Engineer: How does a small helical binder grip a site made largely of loops, where greasy side chains lie among exposed backbone groups and acidic residues? The target is the delta subunit of coenzyme F420-reducing hydrogenase from Methanobacteriales.

Target sequence: MPYDAEILVVGCGNILFKDDGFGPEVINALEDYFKDKEMPNDTMFIDAGTGATHFIFTLPHESWKKLIVVDVVEFDAEPGTLKIFSPYDMPRGAYENVHSWPVEEPLHDLAKDIEVVIVGCKPKEISAPNVEMGLSEPVKNAIPEAIEMILKEIGV

Starting minibinder sequence: MTDEEIEEFMKKVAKENFGKELSDLTDEEFKAVKRQMKIDSKIYGYEDLRKLLIKYFYALFNR

Computed backbone of the complex, before any changes:
Amino acid sequence: MPYDAEILVVGCGNILFKDDGFGPEVINALEDYFKDKEMPNDTMFIDAGTGATHFIFTLPHESWKKLIVVDVVEFDAEPGTLKIFSPYDMPRGAYENVHSWPVEEPLHDLAKDIEVVIVGCKPKEISAPNVEMGLSEPVKNAIPEAIEMILKEIGV
Amino acid sequence: MTDEEIEEFMKKVAKENFGKELSDLTDEEFKAVKRQMKIDSKIYGYEDLRKLLIKYFYALFNR
């Protein structure tokens, strides 16, 4: 029961690999946004790092009604472009990208029981295996809009 | 894991696997690796966490 809420907002990625840090940085920005505001009821913001698909999405989910996944997604767009996906309409290739968002069987299984959306950002550069800290400018500049999209999905 | 536990883990891996000290990283590199490791330590068991750290240190110490 470590994630016992109705709405989970889960940021995925590795801050050491440039744009792969988008999800974690959005979670950090959301937490900062709510420092001086009322937190939404029954909502958790979770930085899942690199292990979301292997661990968090396989947990018991009796209380969950909606899962909002925040990550980079490879799709045909300019870097920094944001789009909401379902687990069932992710572009081909997104499933094969180790550094953006592999679609795992647990996420498809969750979508049978709860609402699942992915707030995806087109990356400019993922630096793996090299360590490069910091988001590219177009991905960094996408964060305010990503926050707005997530707040709408939460219902605030 | 606490900050102190993460730092001791990082220190042990740097020394044992690379013959390096944490002071061989820049402040920015140290803070970023520590932040990522702290988050991942909530999810991964010891062996997987160690493999991740070795991967990161390999990139940083062999530049």

Analyst: It has to cover the nonpolar patches while giving partners to the polar groups it buries. The starting design approaches with its second and third helices and the loop between them. All structures and changes in binding here are computed, and none is measured.

Engineer: What does E28L do?

Analyst: The calculation strongly disfavors it. The binder's Glu28, in the second helix, rests against the target's Met133, and with leucine there is no reliable bound structure. Leucine would seem a natural partner for methionine, so that contact does not explain the loss.

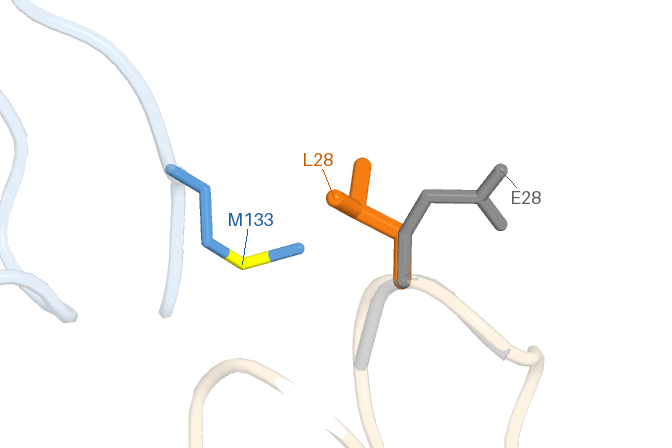
E28L near the target's Met133, overlaid on the earlier pose, with the old side chain gray, the new one orange and target residues blue. Only one of the repeated predictions is pictured each time, with dashes for its possible hydrogen bonds; the text counts only contacts that most of the models share.

Engineer: How about Q36H with Y56F?

Analyst: That variant is predicted to bind far worse, and its placement becomes uncertain. The binder's Gln36 lies along the target's Asn14, Ile15 and Leu16 and hydrogen-bonds to the Ile15 backbone. Tyr56, in the binder's third helix, covers target Leu16 and Phe17 and hydrogen-bonds to Asn14. Phenylalanine lacks the hydroxyl and histidine has a different reach, so either could break a bond.

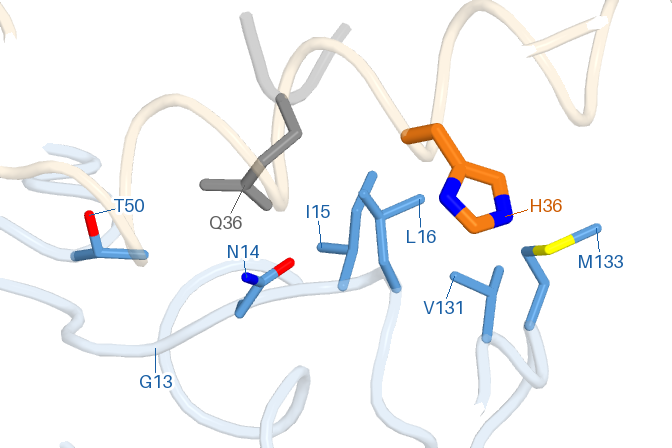
Q36H overlaid on the earlier pose, beside target residues including Asn14, Ile15 and Leu16.

Engineer: And K55Y together with Y56W?

Analyst: The predicted effect is strongly negative. The binder's Lys55 and Tyr56 both lean on the target's Phe17, and the variant finds no convincing fit. Larger rings may crowd that loop or disturb the bond to target Asn14, but the two mutations cannot be judged separately.

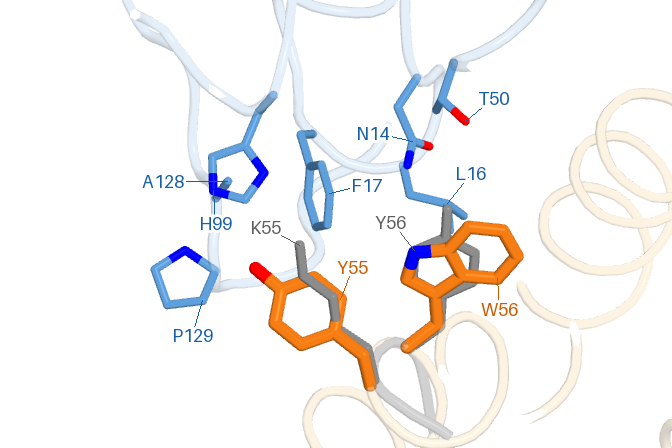
K55Y and Y56W with target residues including Asn14, Leu16 and Phe17.

Engineer: What happens with R35Q and K42R?

Analyst: Predicted binding falls sharply, leaving no dependable pose. In the second helix, the binder's Arg35 lies against target Ile15 and forms a salt bridge with Glu25, while Lys42 has no consistent partner. Neutral glutamine cannot make that bridge, which is a plausible cause, though K42R may contribute.

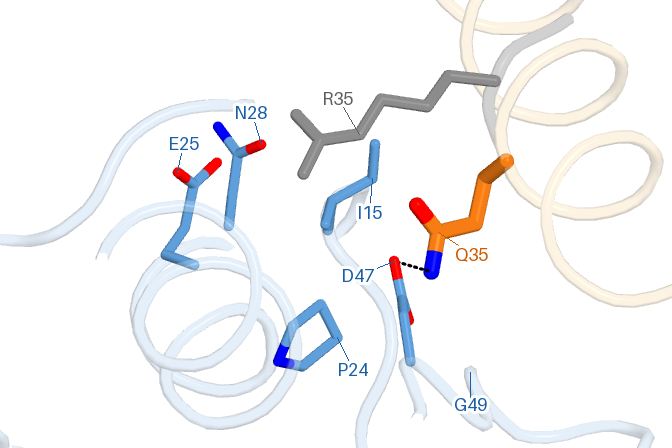
R35Q near the target's Ile15, Pro24, Glu25 and Asn28.

Engineer: What about K55R alone?

Analyst: The calculation is essentially indifferent. Arginine rests on the target's Phe17 as lysine does, probably because both offer a long, flexible chain. Elsewhere, the binder's Ile43 loses touch with target Ala48. The starting sequence remains the best design so far.

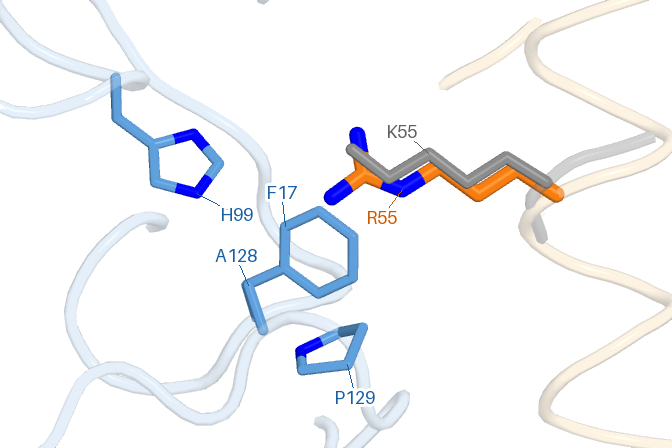
K55R with the target's Phe17, His99, Ala128 and Pro129.

Engineer: How does V33N fare?

Analyst: It is heavily disfavored by the calculation. The binder's Val33, in the second helix, sits against target Leu16, and the asparagine variant has no well-defined binding position. An amide probably pays to shed its water there and gets no hydrogen bond from leucine's side chain in return.

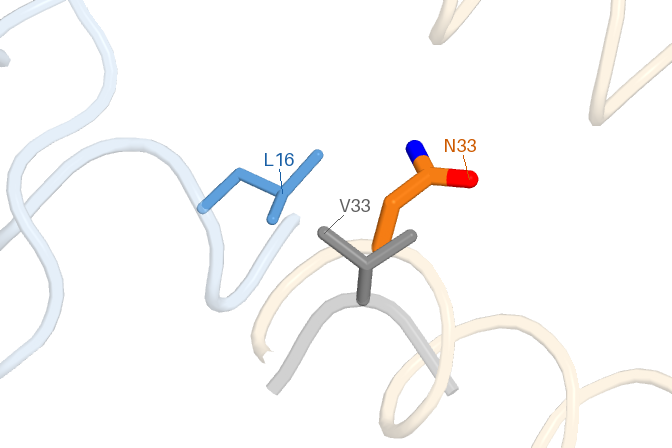
V33N beside the target's Leu16.

Engineer: And R35N?

Analyst: This variant is predicted to bind much worse, with no trustworthy complex. Here the binder's arginine is the only residue changed. Asparagine has neither the charge to pair with target Glu25 nor the long chain to lay across Ile15, suggesting that one or both matter.

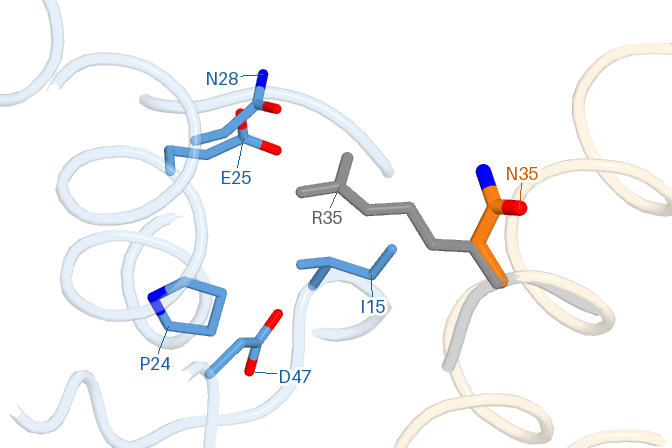
R35N overlaid on the earlier pose, near the target's Ile15, Glu25 and Asn28.

Engineer: What comes of A32S plus I39Y?

Analyst: The pair has a large negative predicted effect, and the binder cannot be placed with confidence. Both positions lie in its second helix, where Ala32 touches target Met133 and Ile39 touches Asp47. Serine adds polarity beside a methionine and tyrosine adds considerable bulk, so either could be responsible.

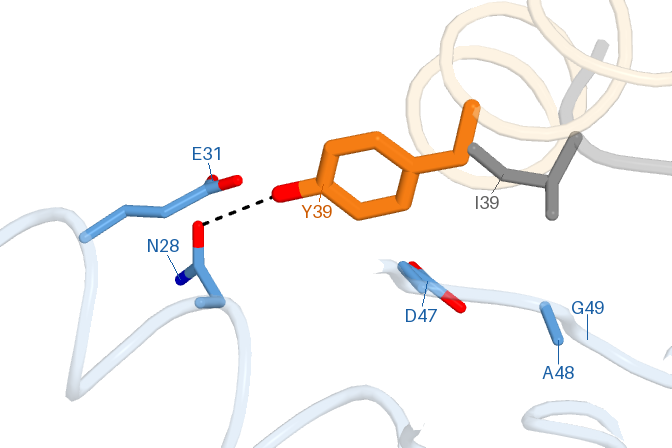
I39Y near target residues including Asp47, Ala48 and Gly49.

Engineer: What does I39A give?

Analyst: It is favored by the calculation and becomes the best design so far. Where isoleucine presses on target Asp47, alanine only grazes Asp47 and Gly49. The gains are elsewhere on the binder: Gln36 hydrogen-bonds to the target's Gly13 backbone, Lys42 bonds to the Asp47 backbone, and Tyr56 settles against Asn14, although Ile43 leaves Ala48. The smaller side chain may let the helix seat better against these loops.

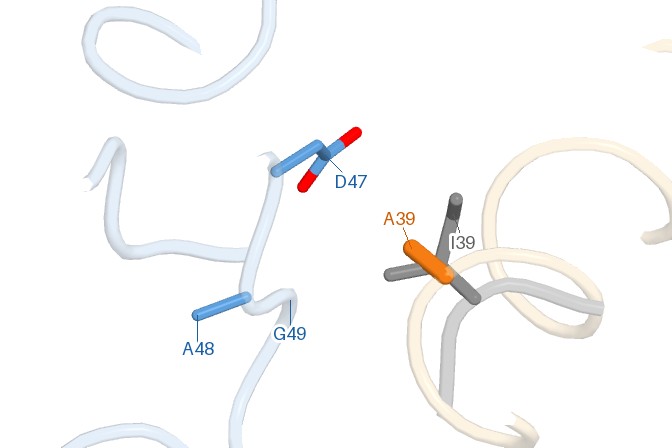
I39A with the target's Asp47, Ala48 and Gly49.

Engineer: From that design, what about A39N?

Analyst: The predicted effect is severely negative. Alanine's light contact with target Asp47 and Gly49 gives way to an unresolved pose. Asparagine is larger, polar and less suited to a helix, and any of these could count against it.

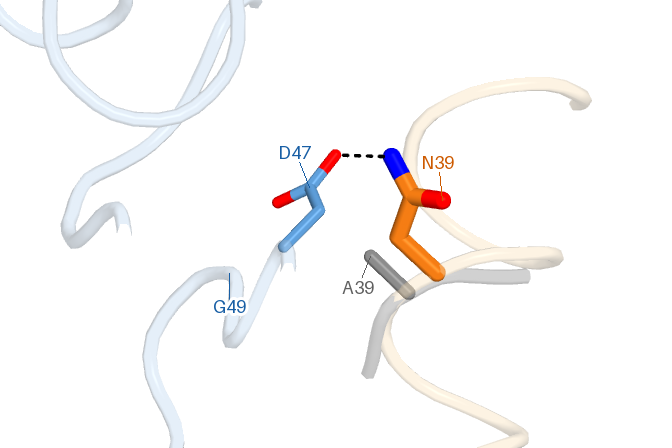
A39N beside the target's Asp47 and Gly49.

Engineer: And A32V with A39Y?

Analyst: Together they are predicted to bind far worse, with no credible docking arrangement. The binder's alanines facing target Met133 and Asp47 both grow. Tyrosine at 39 again appears in a poor variant, consistent with limited room, but again position 32 changes alongside it.

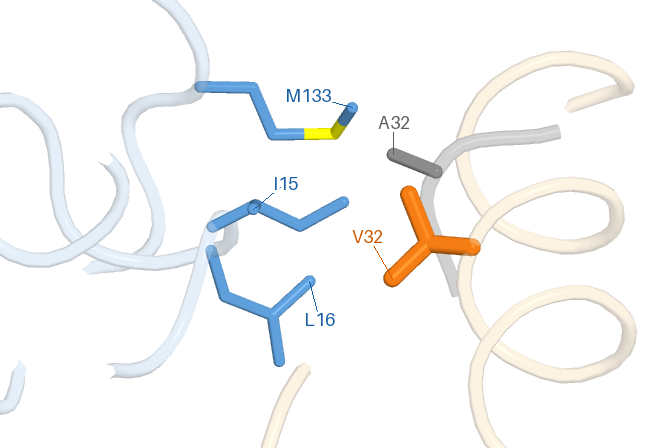
A32V with the target's Ile15, Leu16 and Met133.

Engineer: How do E28A and R35E do as a pair?

Analyst: The calculation disfavors them by a wide margin and yields no settled complex. The binder loses most of the side chain that meets target Met133, and an acid replaces the partner of target Glu25. Charge repulsion is a reasonable guess, though E28A may share the responsibility.

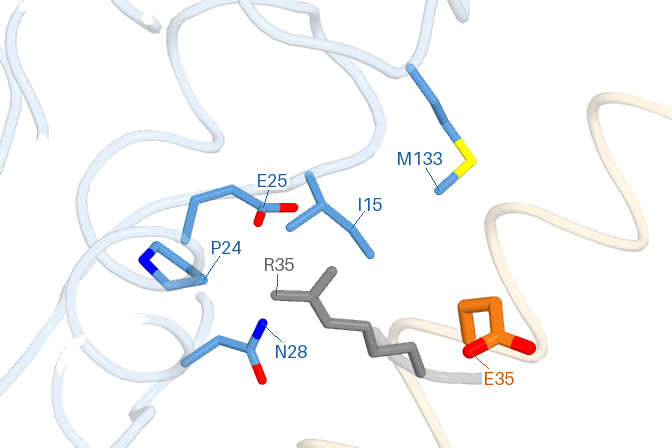
R35E near target residues including Ile15, Pro24 and Glu25.

Engineer: What about A32L?

Analyst: It is predicted to bind worse, though it keeps a defined pose. Leucine retains alanine's contact with target Met133 and also reaches Ile15. The added contact brings no benefit, perhaps because the extra bulk strains the fit.

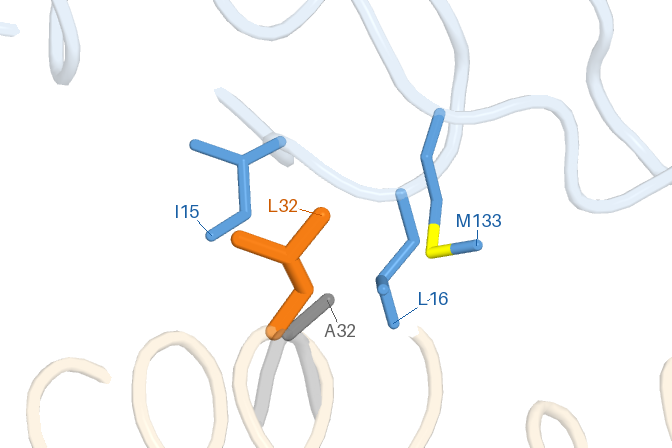
A32L with the target's Ile15, Leu16 and Met133.

Engineer: What does D40N do?

Analyst: Predicted binding is about unchanged, so I39A alone is still carried forward. Asp40, in the binder's second helix, hydrogen-bonds to both the backbone and side chain of target Thr50. Asparagine does the same, suggesting that the charge is dispensable. The pose shifts, however: binder Gln36 loses target Leu16, Ile43 loses Gly51, and Tyr44 loses its bond to the Thr50 backbone.

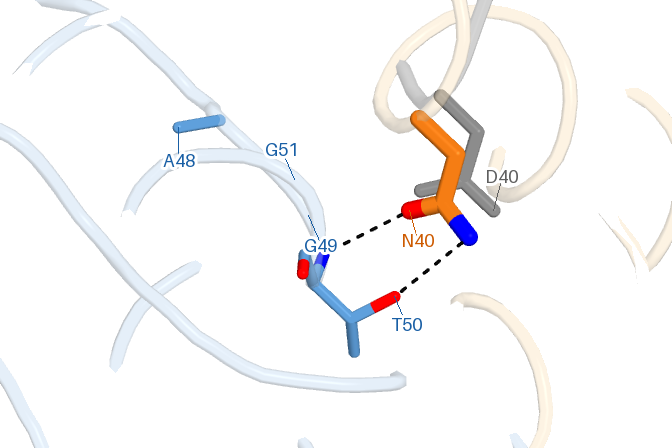
D40N with the target's Ala48, Gly49, Thr50 and Gly51.

Engineer: And Q36F?

Analyst: The predicted effect is large and negative, with the bound geometry left in doubt. The binder's Gln36 now hydrogen-bonds to the backbone of target Gly13 and Ile15 while lying along Asn14 to Leu16. A phenyl ring cannot make those bonds and may not fit the space.

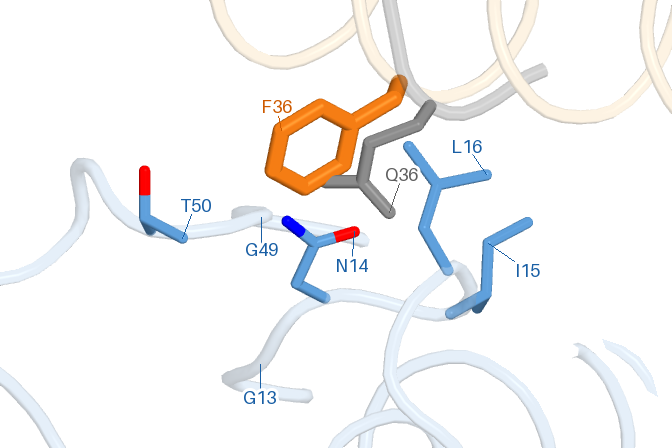
Q36F beside target residues including Gly13, Asn14, Ile15 and Leu16.

Engineer: How does L60K fare?

Analyst: It is disfavored by the calculation. Leu60, in the binder's third helix, lies against target Val131, whereas lysine makes no lasting contact. The charged tip likely prefers water, giving up a useful hydrophobic pairing.

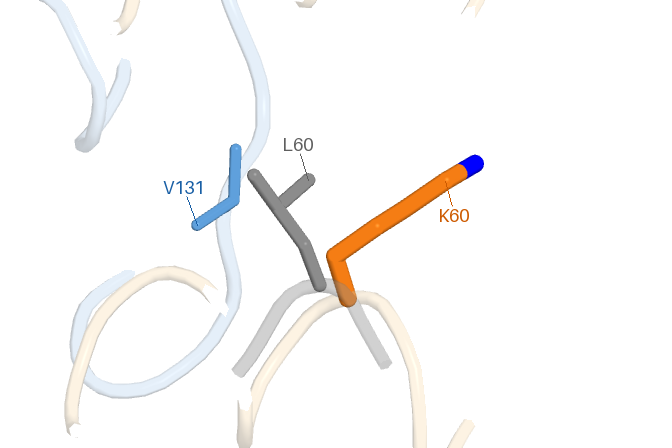
L60K near the target's Val131.

Engineer: What happens with I43S?

Analyst: This variant is predicted to bind far better and is the new best design so far. The binder's Ile43, late in the second helix, contacts target Gly51, Phe55 and Ile56. Serine keeps Gly51 and Phe55, drops Ile56, and hydrogen-bonds through its own backbone to target His54. Since that bond does not use the hydroxyl, the benefit may come from smaller size allowing a closer approach.

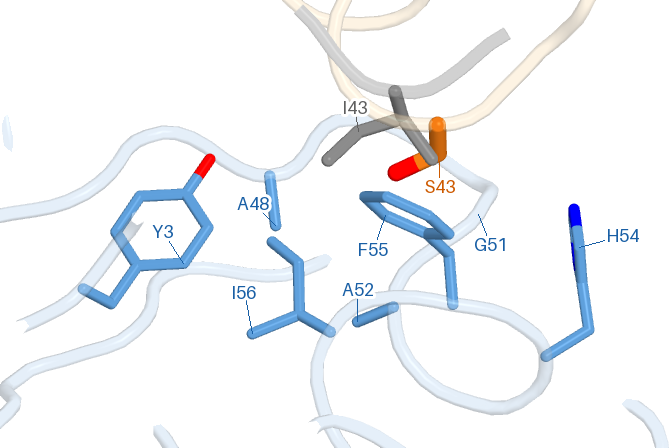
I43S with target residues including Gly51, His54, Phe55 and Ile56.

Engineer: On top of that, what about D40E with K55M?

Analyst: The predicted effect is positive, and both are kept. Glutamate preserves the hydrogen bonds to target Thr50 and adds packing against Gly49 and Thr50. Methionine takes over lysine's contact with target Phe17, offering an uncharged chain to the ring. The binder's Tyr44 loses its bond to the Thr50 backbone. Either mutation could account for the gain.

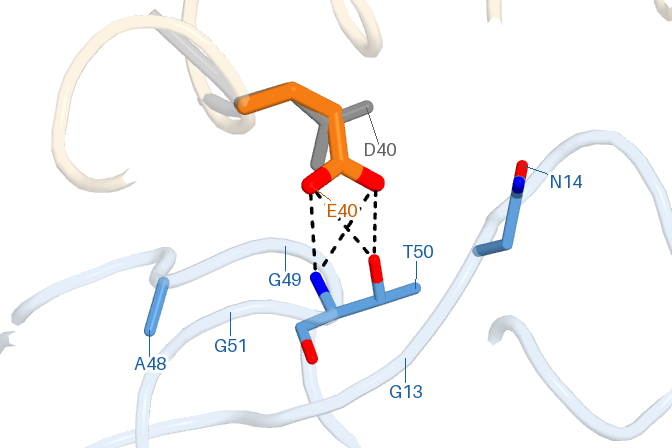
D40E with target residues including Gly49, Thr50 and Gly51.

Engineer: Which design comes out best overall?

Analyst: The one carrying I39A, D40E, I43S and K55M. It is predicted to bind far better than the start, with a confidently modelled interface. Its Arg35 also touches target Asn28 and hydrogen-bonds to the Pro24 backbone. The bond from Ser43 to target His54 is absent here, so it is a doubtful explanation for serine's advantage.

Final sequence: MTDEEIEEFMKKVAKENFGKELSDLTDEEFKAVKRQMKAESKSYGYEDLRKLLIMYFYALFNR

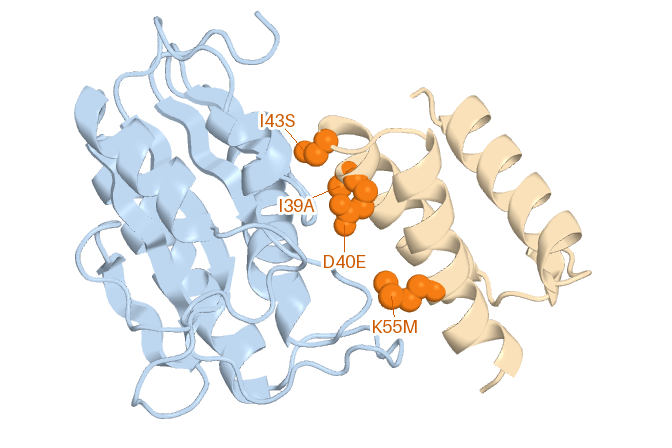
The final complex, with the target pale blue, the binder pale orange and side chains that differ from the start as orange spheres.

Engineer: So what does this target want from a binder?

Analyst: The predictions favor well-placed polar groups along the binder's second helix: Arg35 opposite target Glu25, Gln36 against the backbone of Gly13 and Ile15, and a hydrogen-bonding side chain at 40 for Thr50. They also favor nonpolar cover, with binder Val33 on target Leu16 and Leu60 on Val131. Binder position 55 accepts a long, flexible chain over target Phe17. Tyr56 offers both packing and a bond to target Asn14, though it is never changed alone.

Small residues do best at binder positions 32, 39 and 43, namely alanine, alanine and serine, and Glu28 is worth keeping for reasons the contacts leave unclear. The calculations argue against extra bulk at 32, asparagine at 33 or 39, losing the arginine at 35, phenylalanine at 36 and lysine at 60. Leaving the helix room to meet the target's loops appears to matter more than adding hydrophobic bulk.